The target is a bacterial nucleotidyl transferase of the AbiEii/AbiGii toxin family: MNFELVFKQVIQPFEEEGIQYGLIGGFALGVMGILRSTIDIDFLILVDDLEKAEKVLSSAMYSCIYKTENISQYSSSIKTLGHIDIIHAFRHLSREMLTRVQSFTVFDQYSVKVLSPEDIIGLKVQAIANEPSRHAADFQDMRLLLKYKKMKQQNVDWELLKDYFDLFNKQNLLVQLRNEFS

The starting design is a 68-residue minibinder: MSEMEREEERIRQLYRARLAALHAEAEERARRARDPEERERIDREEARLELIALNEYQAALQRLRRRQ

Predicted starting complex, target first:
Amino acid sequence: MNFELVFKQVIQPFEEEGIQYGLIGGFALGVMGILRSTIDIDFLILVDDLEKAEKVLSSAMYSCIYKTENISQYSSSIKTLGHIDIIHAFRHLSREMLTRVQSFTVFDQYSVKVLSPEDIIGLKVQAIANEPSRHAADFQDMRLLLKYKKMKQQNVDWELLKDYFDLFNKQNLLVQLRNEFS
Amino acid sequence: MSEMEREEERIRQLYRARLAALHAEAEERARRARDPEERERIDREEARLELIALNEYQAALQRLRRRQ
Repeated sequence: MNFELVFKQVIQPFEEEGIQYGLIGGFALGVMGILRSTIDIDFLILVDDLEKAEKVLSSAMYSCIYKTENISQYSSSIKTLGHIDIIHAFRHLSREMLTRVQSFTVFDQYSVKVLSPEDIIGLKVQAIANEPSRHAADFQDMRLLLKYKKMKQQNVDWELLKDYFDLFNKQNLLVQLRNEFS
Repeated sequence: MSEMEREEERIRQLYRARLAALHAEAEERARRARDPEERERIDREEARLELIALNEYQAALQRLRRRQ
């Protein structure tokens, strides 16, 4: 996948159009310096901006190959562009993660919005709850995400994390993280 | 237990049940998957639906806390 071409032809136009989005998944980790192999790019996008996003993707040689009320998928005939998945965020029900996105600079020149480390940790707590064998890998990712925030001298939102860890009855894991990073 | 704590626990129980149902449905579909590619699509779809549910959970908590 040609990541810089995706930044130029998709993400930069998303920024120019004022689309409310957040990068998620393995590509989001990569933006934060956590190396992961990925061939897909995942976005959370406010449902009000989906029409604009579709126009950007069409102009970038993407076609919609799957769409539901909550999810859409795009592919390109250009081999190095790969697949783009969009998760739809509804203004009144499901945009909380979009209110917390953080801006990053990549390739020294592109601005990209990414889900906050706390929200990514929440997704990983859910993944561990579903599949305990993921514990070692996903817990290490949580530590790396909090280390990133500490390196950037950013405050950790421990109350938001508590909401996620309480949901999955993983309070003991949160205690471990607080002991290491508070 | 305070009224706020009771309502937050009610919200947690609701979204725990919804997330468990999403996972159980995905596991049932995965058992019927014909090849590894189909299983991967099922897992990705589950993860996306769970992200939506987590967003709604946070919105429900915020709404409760803001209205009180």

The site on the target has a hydrophobic center formed by L44, I87, M97 and L123, which continues toward Y164, L167 and F168. Acidic target residues border it, including D40, D42, D85, E96 and D163. The binder lays helix 2 across this surface, while helix 1 meets target N130 and the stretch from D166 to N169. All structures and binding effects below are computed, and none has been tested by experiment.

Round 1 makes the helix 2 edit N55M, which is predicted to impair binding. Binder N55 hydrogen-bonds to the backbone of target E96 and M97. Methionine reaches target L44 and L93 but cannot form those bonds, and the added nonpolar contact apparently does not compensate here. The starting design remains the current lead.

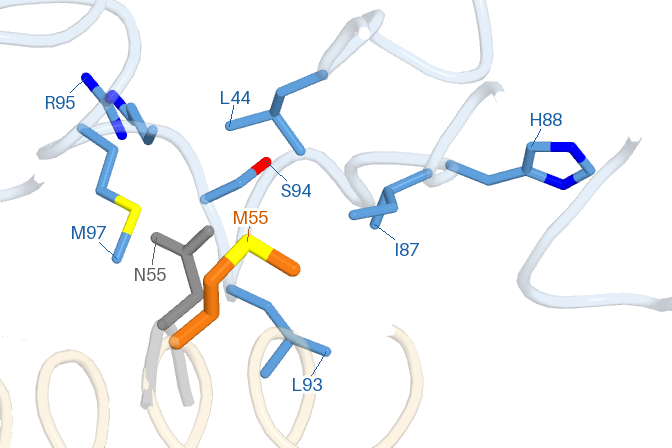
N55M, with the old side chain gray, the new one orange, and target residues including L44, L93, S94 and M97 blue. Only one of the repeated predictions is pictured each time, with dashes for its possible hydrogen bonds; some don't hold up in repeat predictions, and the text doesn't count them.

In round 2, A59L gives a far poorer predicted binder. Alanine rests against target E96, and leucine extends to target H92 and L93 as well. However, binder N55 loses its bonds to the target backbone and binder E46 loses its bond to target N130, suggesting that the extra bulk disturbs the seating of helix 2.

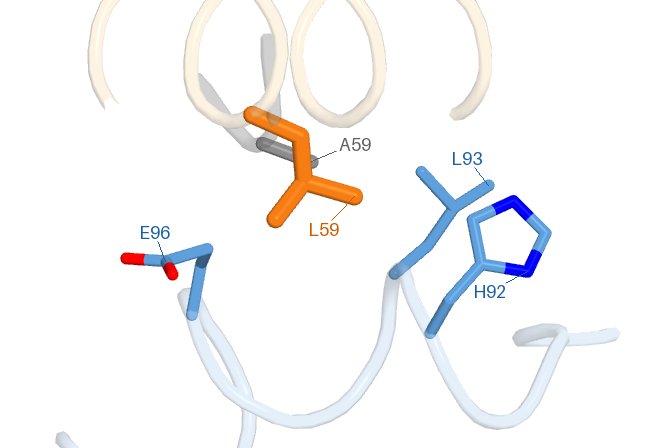
A59L beside target H92, L93 and E96.

Round 3 tests R63F, and computed binding goes down sharply. The arginine, late in helix 2, only grazes target H92, yet the variant cannot be placed reliably on the target. So slight a contact does not explain the loss.

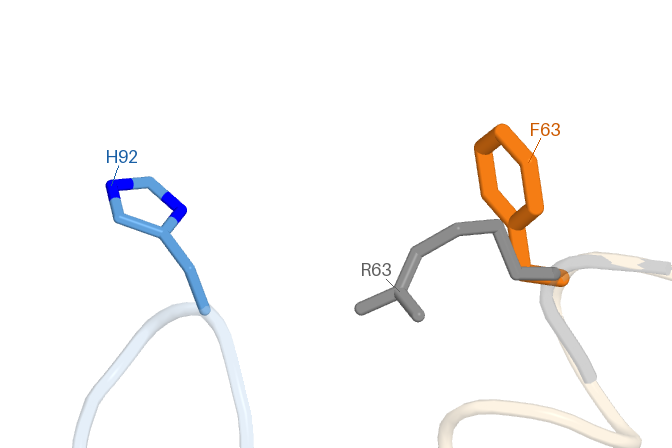
R63F overlaid on the earlier pose, near target H92.

With L49I/E50N/R65V, round 4 comes out far behind in the prediction. Binder L49 hardly meets the target, whereas E50 hydrogen-bonds to target Q126 and N130 and binder R65 forms a salt bridge with target D163. The variant has no dependable pose. Loss of these polar links is a plausible cause, but the edits cannot be separated.

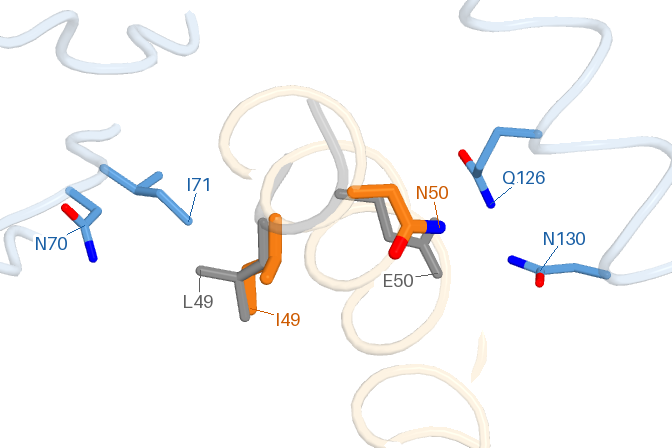
E50N and L49I overlaid on the earlier pose, with target N70, I71, Q126 and N130.

Round 5 introduces Q62R, which is predicted to improve binding. Glutamine only brushes target E96, while the longer, positively charged arginine lies against it and forms a salt bridge, the likely source of the gain. Elsewhere, binder E45 gains a hydrogen bond to target Y66, and binder Q58 loses contact with target Y164. The Q62R design becomes the current lead.

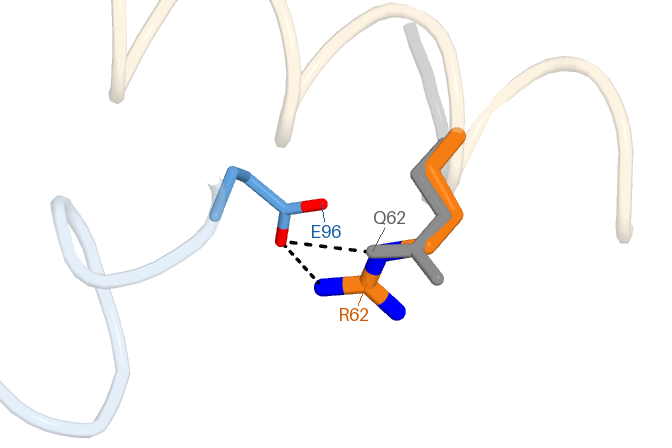
Q62R beside target E96.

In round 6, the helix 1 edit R16S sends computed binding steeply down. Arginine hydrogen-bonds to target N169 and to the backbone of target D166 and L167. Serine is probably too short to keep these bonds, and the binder adopts another pose, with S16 in marginal contact with target M61 and S77.

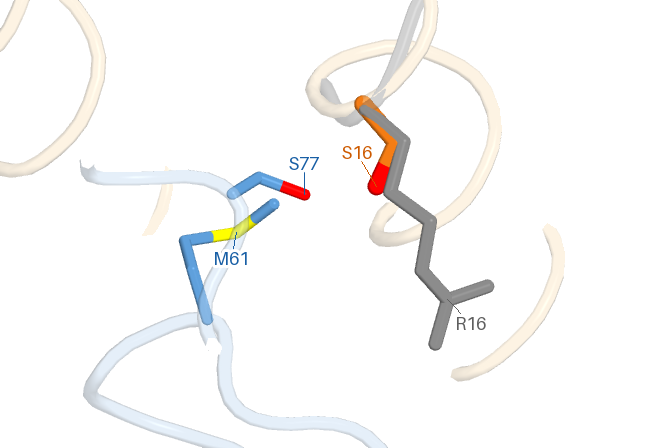
R16S near target M61 and S77, with the old binder overlaid on the new pose.

Round 7 combines L51E/Q58Y/L61H and yields a much poorer predicted binder, with no reliable placement. In the current lead, L51 sits among target L44, I87, M97 and L123, while binder Q58 and L61 touch target E96 and D163, respectively. Burying a charge in the hydrophobic center is probably costly, although the other edits may contribute.

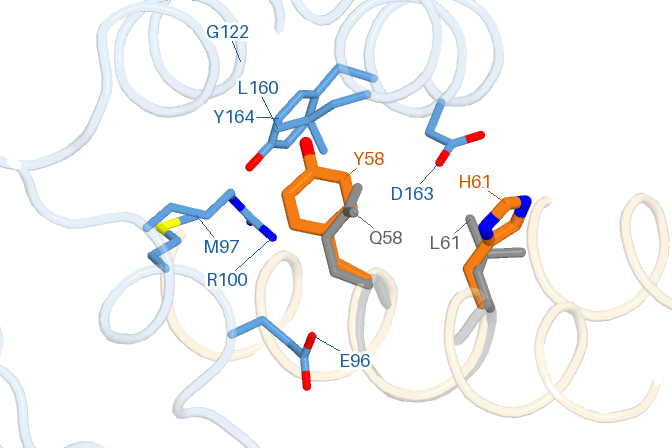
Q58Y and L61H overlaid on the earlier pose, with target residues including E96, L160, D163 and Y164.

N55M/Y57F/Q58L, in round 8, is predicted to impair binding severely. The edits remove the groups with which binder N55 and Y57 bond to the target backbone, the latter at D163, and put a nonpolar residue beside target E96. The missing bonds may matter, but no trustworthy pose emerges to show it.

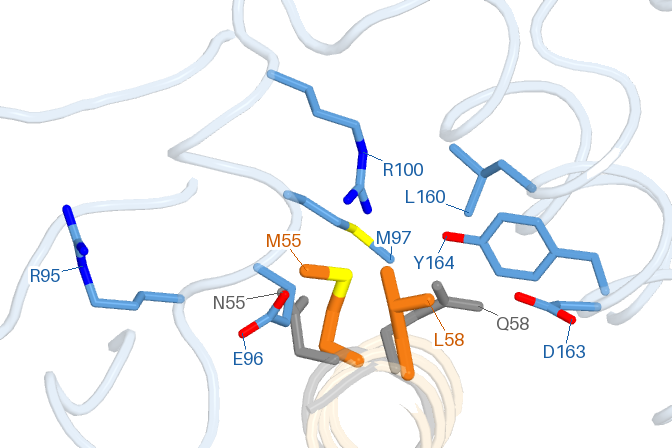
N55M and Q58L overlaid on the earlier pose, with target residues including E96, M97, L160 and Y164.

Round 9 applies E45D/R48V/L54H, and the design falls far behind in the prediction, without a settled pose. E45D shortens the side chain that bonds to target Y66, R48V removes a salt bridge to target D85, and L54H puts a polar ring where leucine meets target Y164 and F168. Any of these could be responsible.

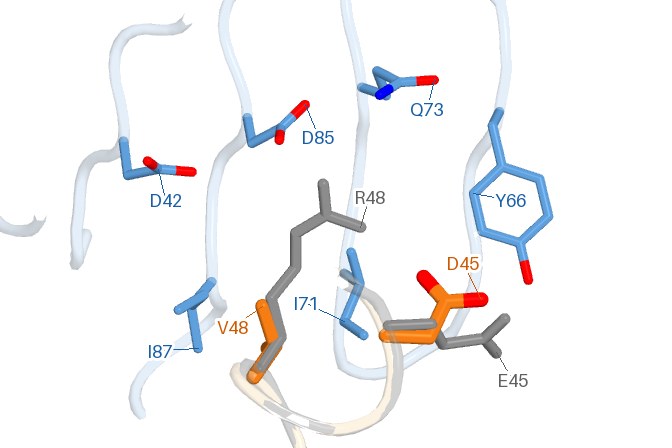
R48V and E45D overlaid on the earlier pose, with target residues including D42, Y66, I71 and D85.

In round 10, H23K/Y57F/Q58L makes computed binding go down substantially. Binder H23, Y57 and Q58 originally meet target N130, D163 and E96, respectively. In the variant the binder moves: K23 has no steady partner, F57 lies against target Y66 and I71, and binder L58 sits on the target strands. These contacts belong to another arrangement and reveal little about any single edit.

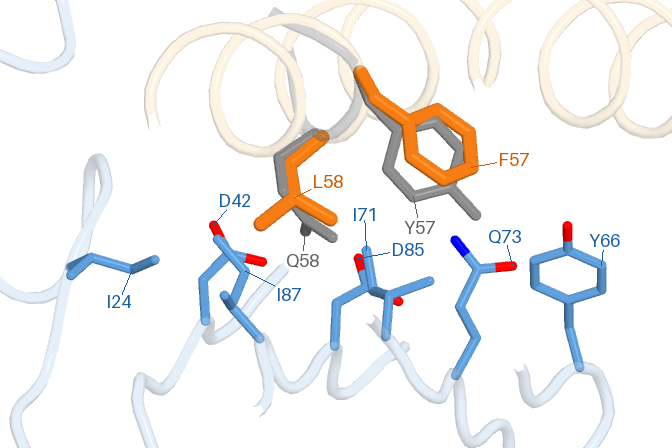
Q58L and Y57F near target D42, Y66, I71, D85 and I87, with the old binder overlaid on the new pose.

Round 11 tests L54Y, a far poorer predicted binder. Leucine fits against target Q126, Y164 and F168, whereas tyrosine ends up at target L5, K8 and Q9 in a different pose. The original niche may not accept a larger, more polar side chain, which is also consistent with round 9.

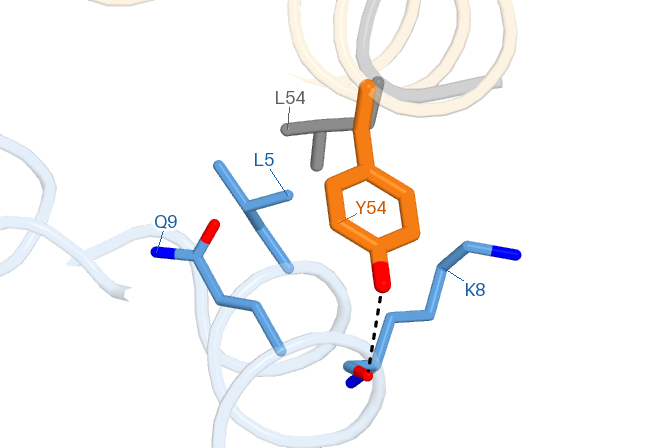
L54Y near target L5, K8 and Q9, with the old binder overlaid on the new pose.

R16L, in round 12, is predicted to impair binding greatly. The binder shifts, leaving leucine against target M61. Neither a small polar residue nor a hydrophobic one replaces arginine, so its reach and its hydrogen bonds around target D166 to N169 appear to hold the pose.

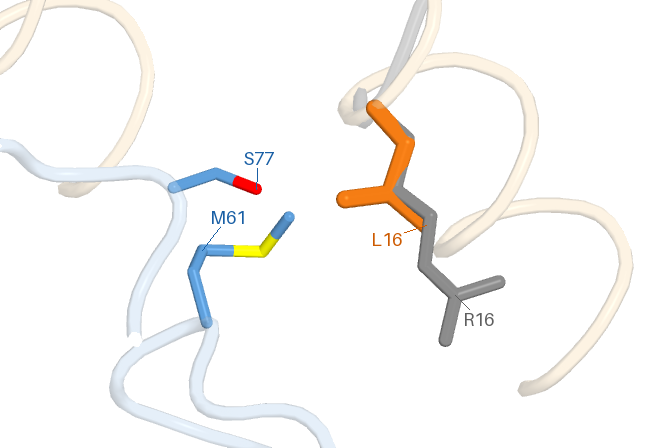
R16L near target M61 and S77, with the old binder overlaid on the new pose.

Round 13 combines L51V/Q58L/A59L, and computed binding goes up. Valine gives up target L44 but keeps I87, M97 and L123. Binder L58 adds target L160 and Y164, and binder L59 adds target L93, while each still touches target E96. Broader hydrophobic coverage may explain the gain, though no edit can be credited alone. Unlike in round 2, binder L59 now coexists with the backbone bonds made by N55, perhaps because the accompanying changes let the helix settle differently. All three edits join Q62R in the current lead.

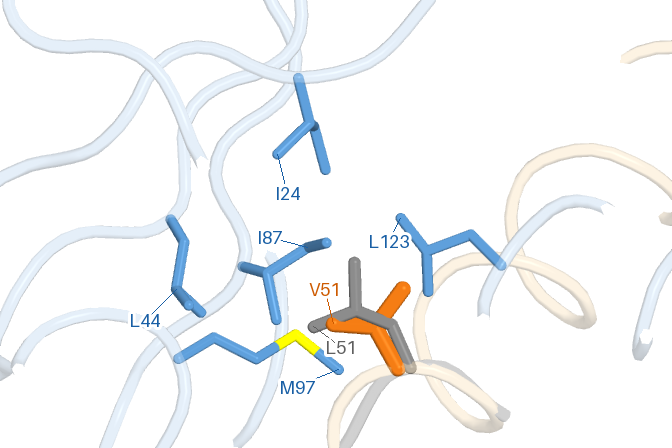
L51V among target I24, L44, I87, M97 and L123.

In round 14, L19F leaves computed binding about the same. This helix 1 position keeps its contacts with target L167 and F168, and the ring also reaches target Q126. There seems to be room for a larger hydrophobic residue but no clear benefit, and the edit is not kept.

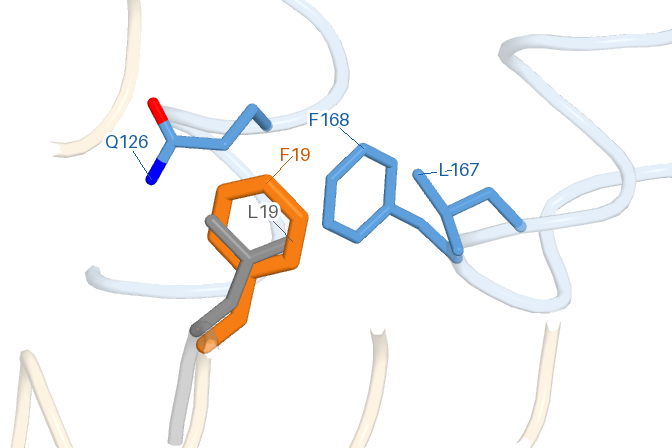
L19F beside target Q126, L167 and F168.

Round 15 tries L19F/N55M/Y57F, which comes out level in the prediction. Binder F19 trades target L167 for Q126. Binder M55 exchanges the backbone bonds for contact with target L44 and L93, and binder F57 stays against target D163 and L167 without a hydrogen bond. Nonpolar gains may offset polar losses, and the current lead stands.

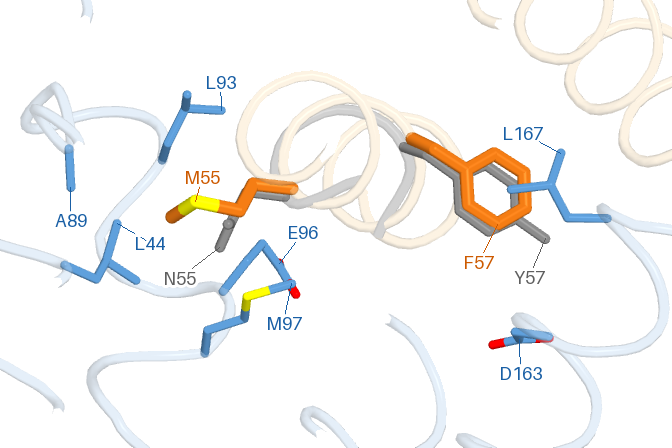
N55M and Y57F with target residues including L44, L93, M97, D163 and L167.

Y57F alone, in round 16, gives a much poorer predicted binder. Removing the hydroxyl eliminates the bond to the backbone of target D163, and the pose changes, taking F57 to target Y66 and I71. The bond probably helps orient the binder, although round 15 shows that it is not always required.

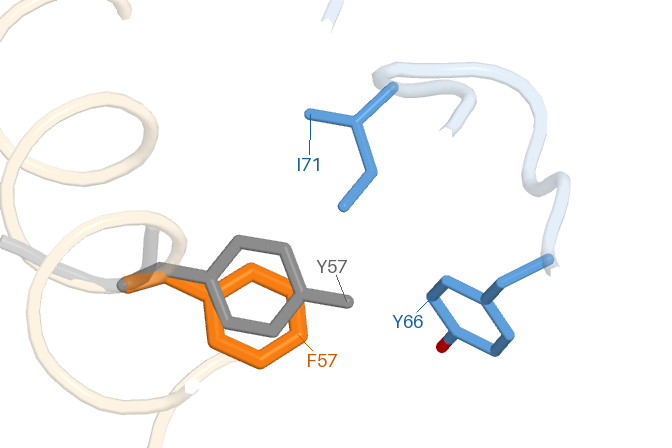
Y57F near target Y66 and I71, with the old binder overlaid on the new pose.

Round 17 makes R48G/N55M/Y57F, with essentially no change in predicted binding. Glycine forfeits the salt bridges to target D42 and D85, binder M55 again reaches target L44 and L93, and binder F57 stays on target L167. Both combinations that tolerate Y57F contain N55M, which hints at compensation, but the same pair fares badly in round 8 on an earlier lead. The contacts do not explain why so many polar losses are tolerated, and the edits are not kept.

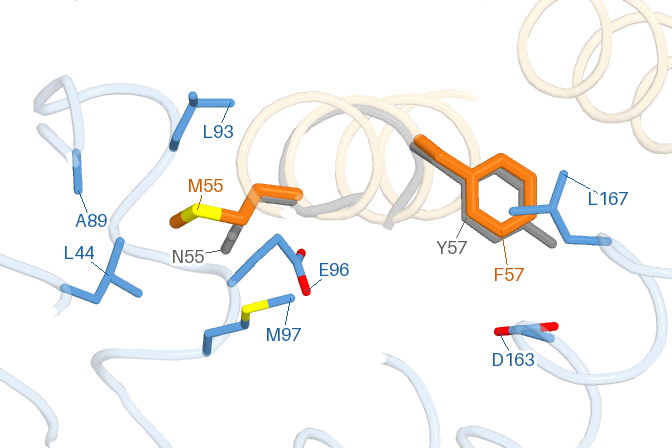
N55M and Y57F with target residues including L44, L93, E96, M97 and L167.

The best design overall carries L51V/Q58L/A59L/Q62R and is a far better predicted binder than the start: MSEMEREEERIRQLYRARLAALHAEAEERARRARDPEERERIDREEARLEVIALNEYLLALRRLRRRQ

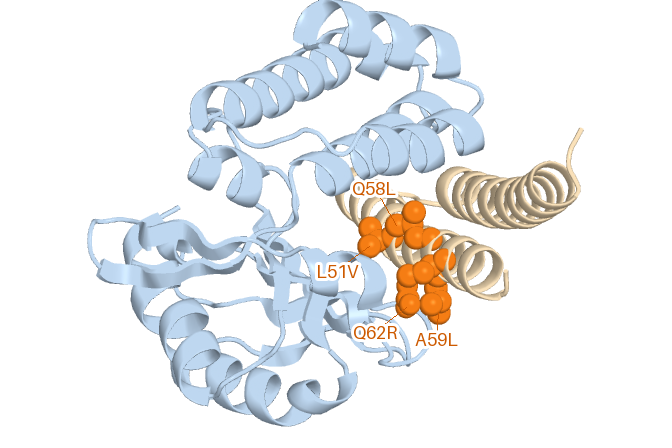
The final complex, with the target pale blue, the binder pale orange and side chains that differ from the start as orange spheres.

For this target, the predictions favor a helix with aliphatic side chains over the hydrophobic center and positive charges along the acidic border. Binder V51, I52, L54 and L58 cover the surface running from target I87 and M97 to Y164 and F168. Binder L59 extends this to target L93, but is favored only in the design that also has V51, L58 and R62. Arginine at binder position 62, paired with target E96, is the one gain traced to a single edit. Binder R44, R48 and R65 also meet target carboxylates, although R48 is dispensable in one combination.

The predictions also favor keeping the side chains that hydrogen-bond to the target backbone: binder R16 above all, along with Y57 and N55, whose replacement is tolerated only in certain combinations. Binder position 19 accepts leucine or phenylalanine. The changes to avoid in the binder are serine or leucine at 16, a polar ring at 54, phenylalanine at 63, isolated loss of the bonding groups at 55 or 57 and, less certainly, a negative charge at 51.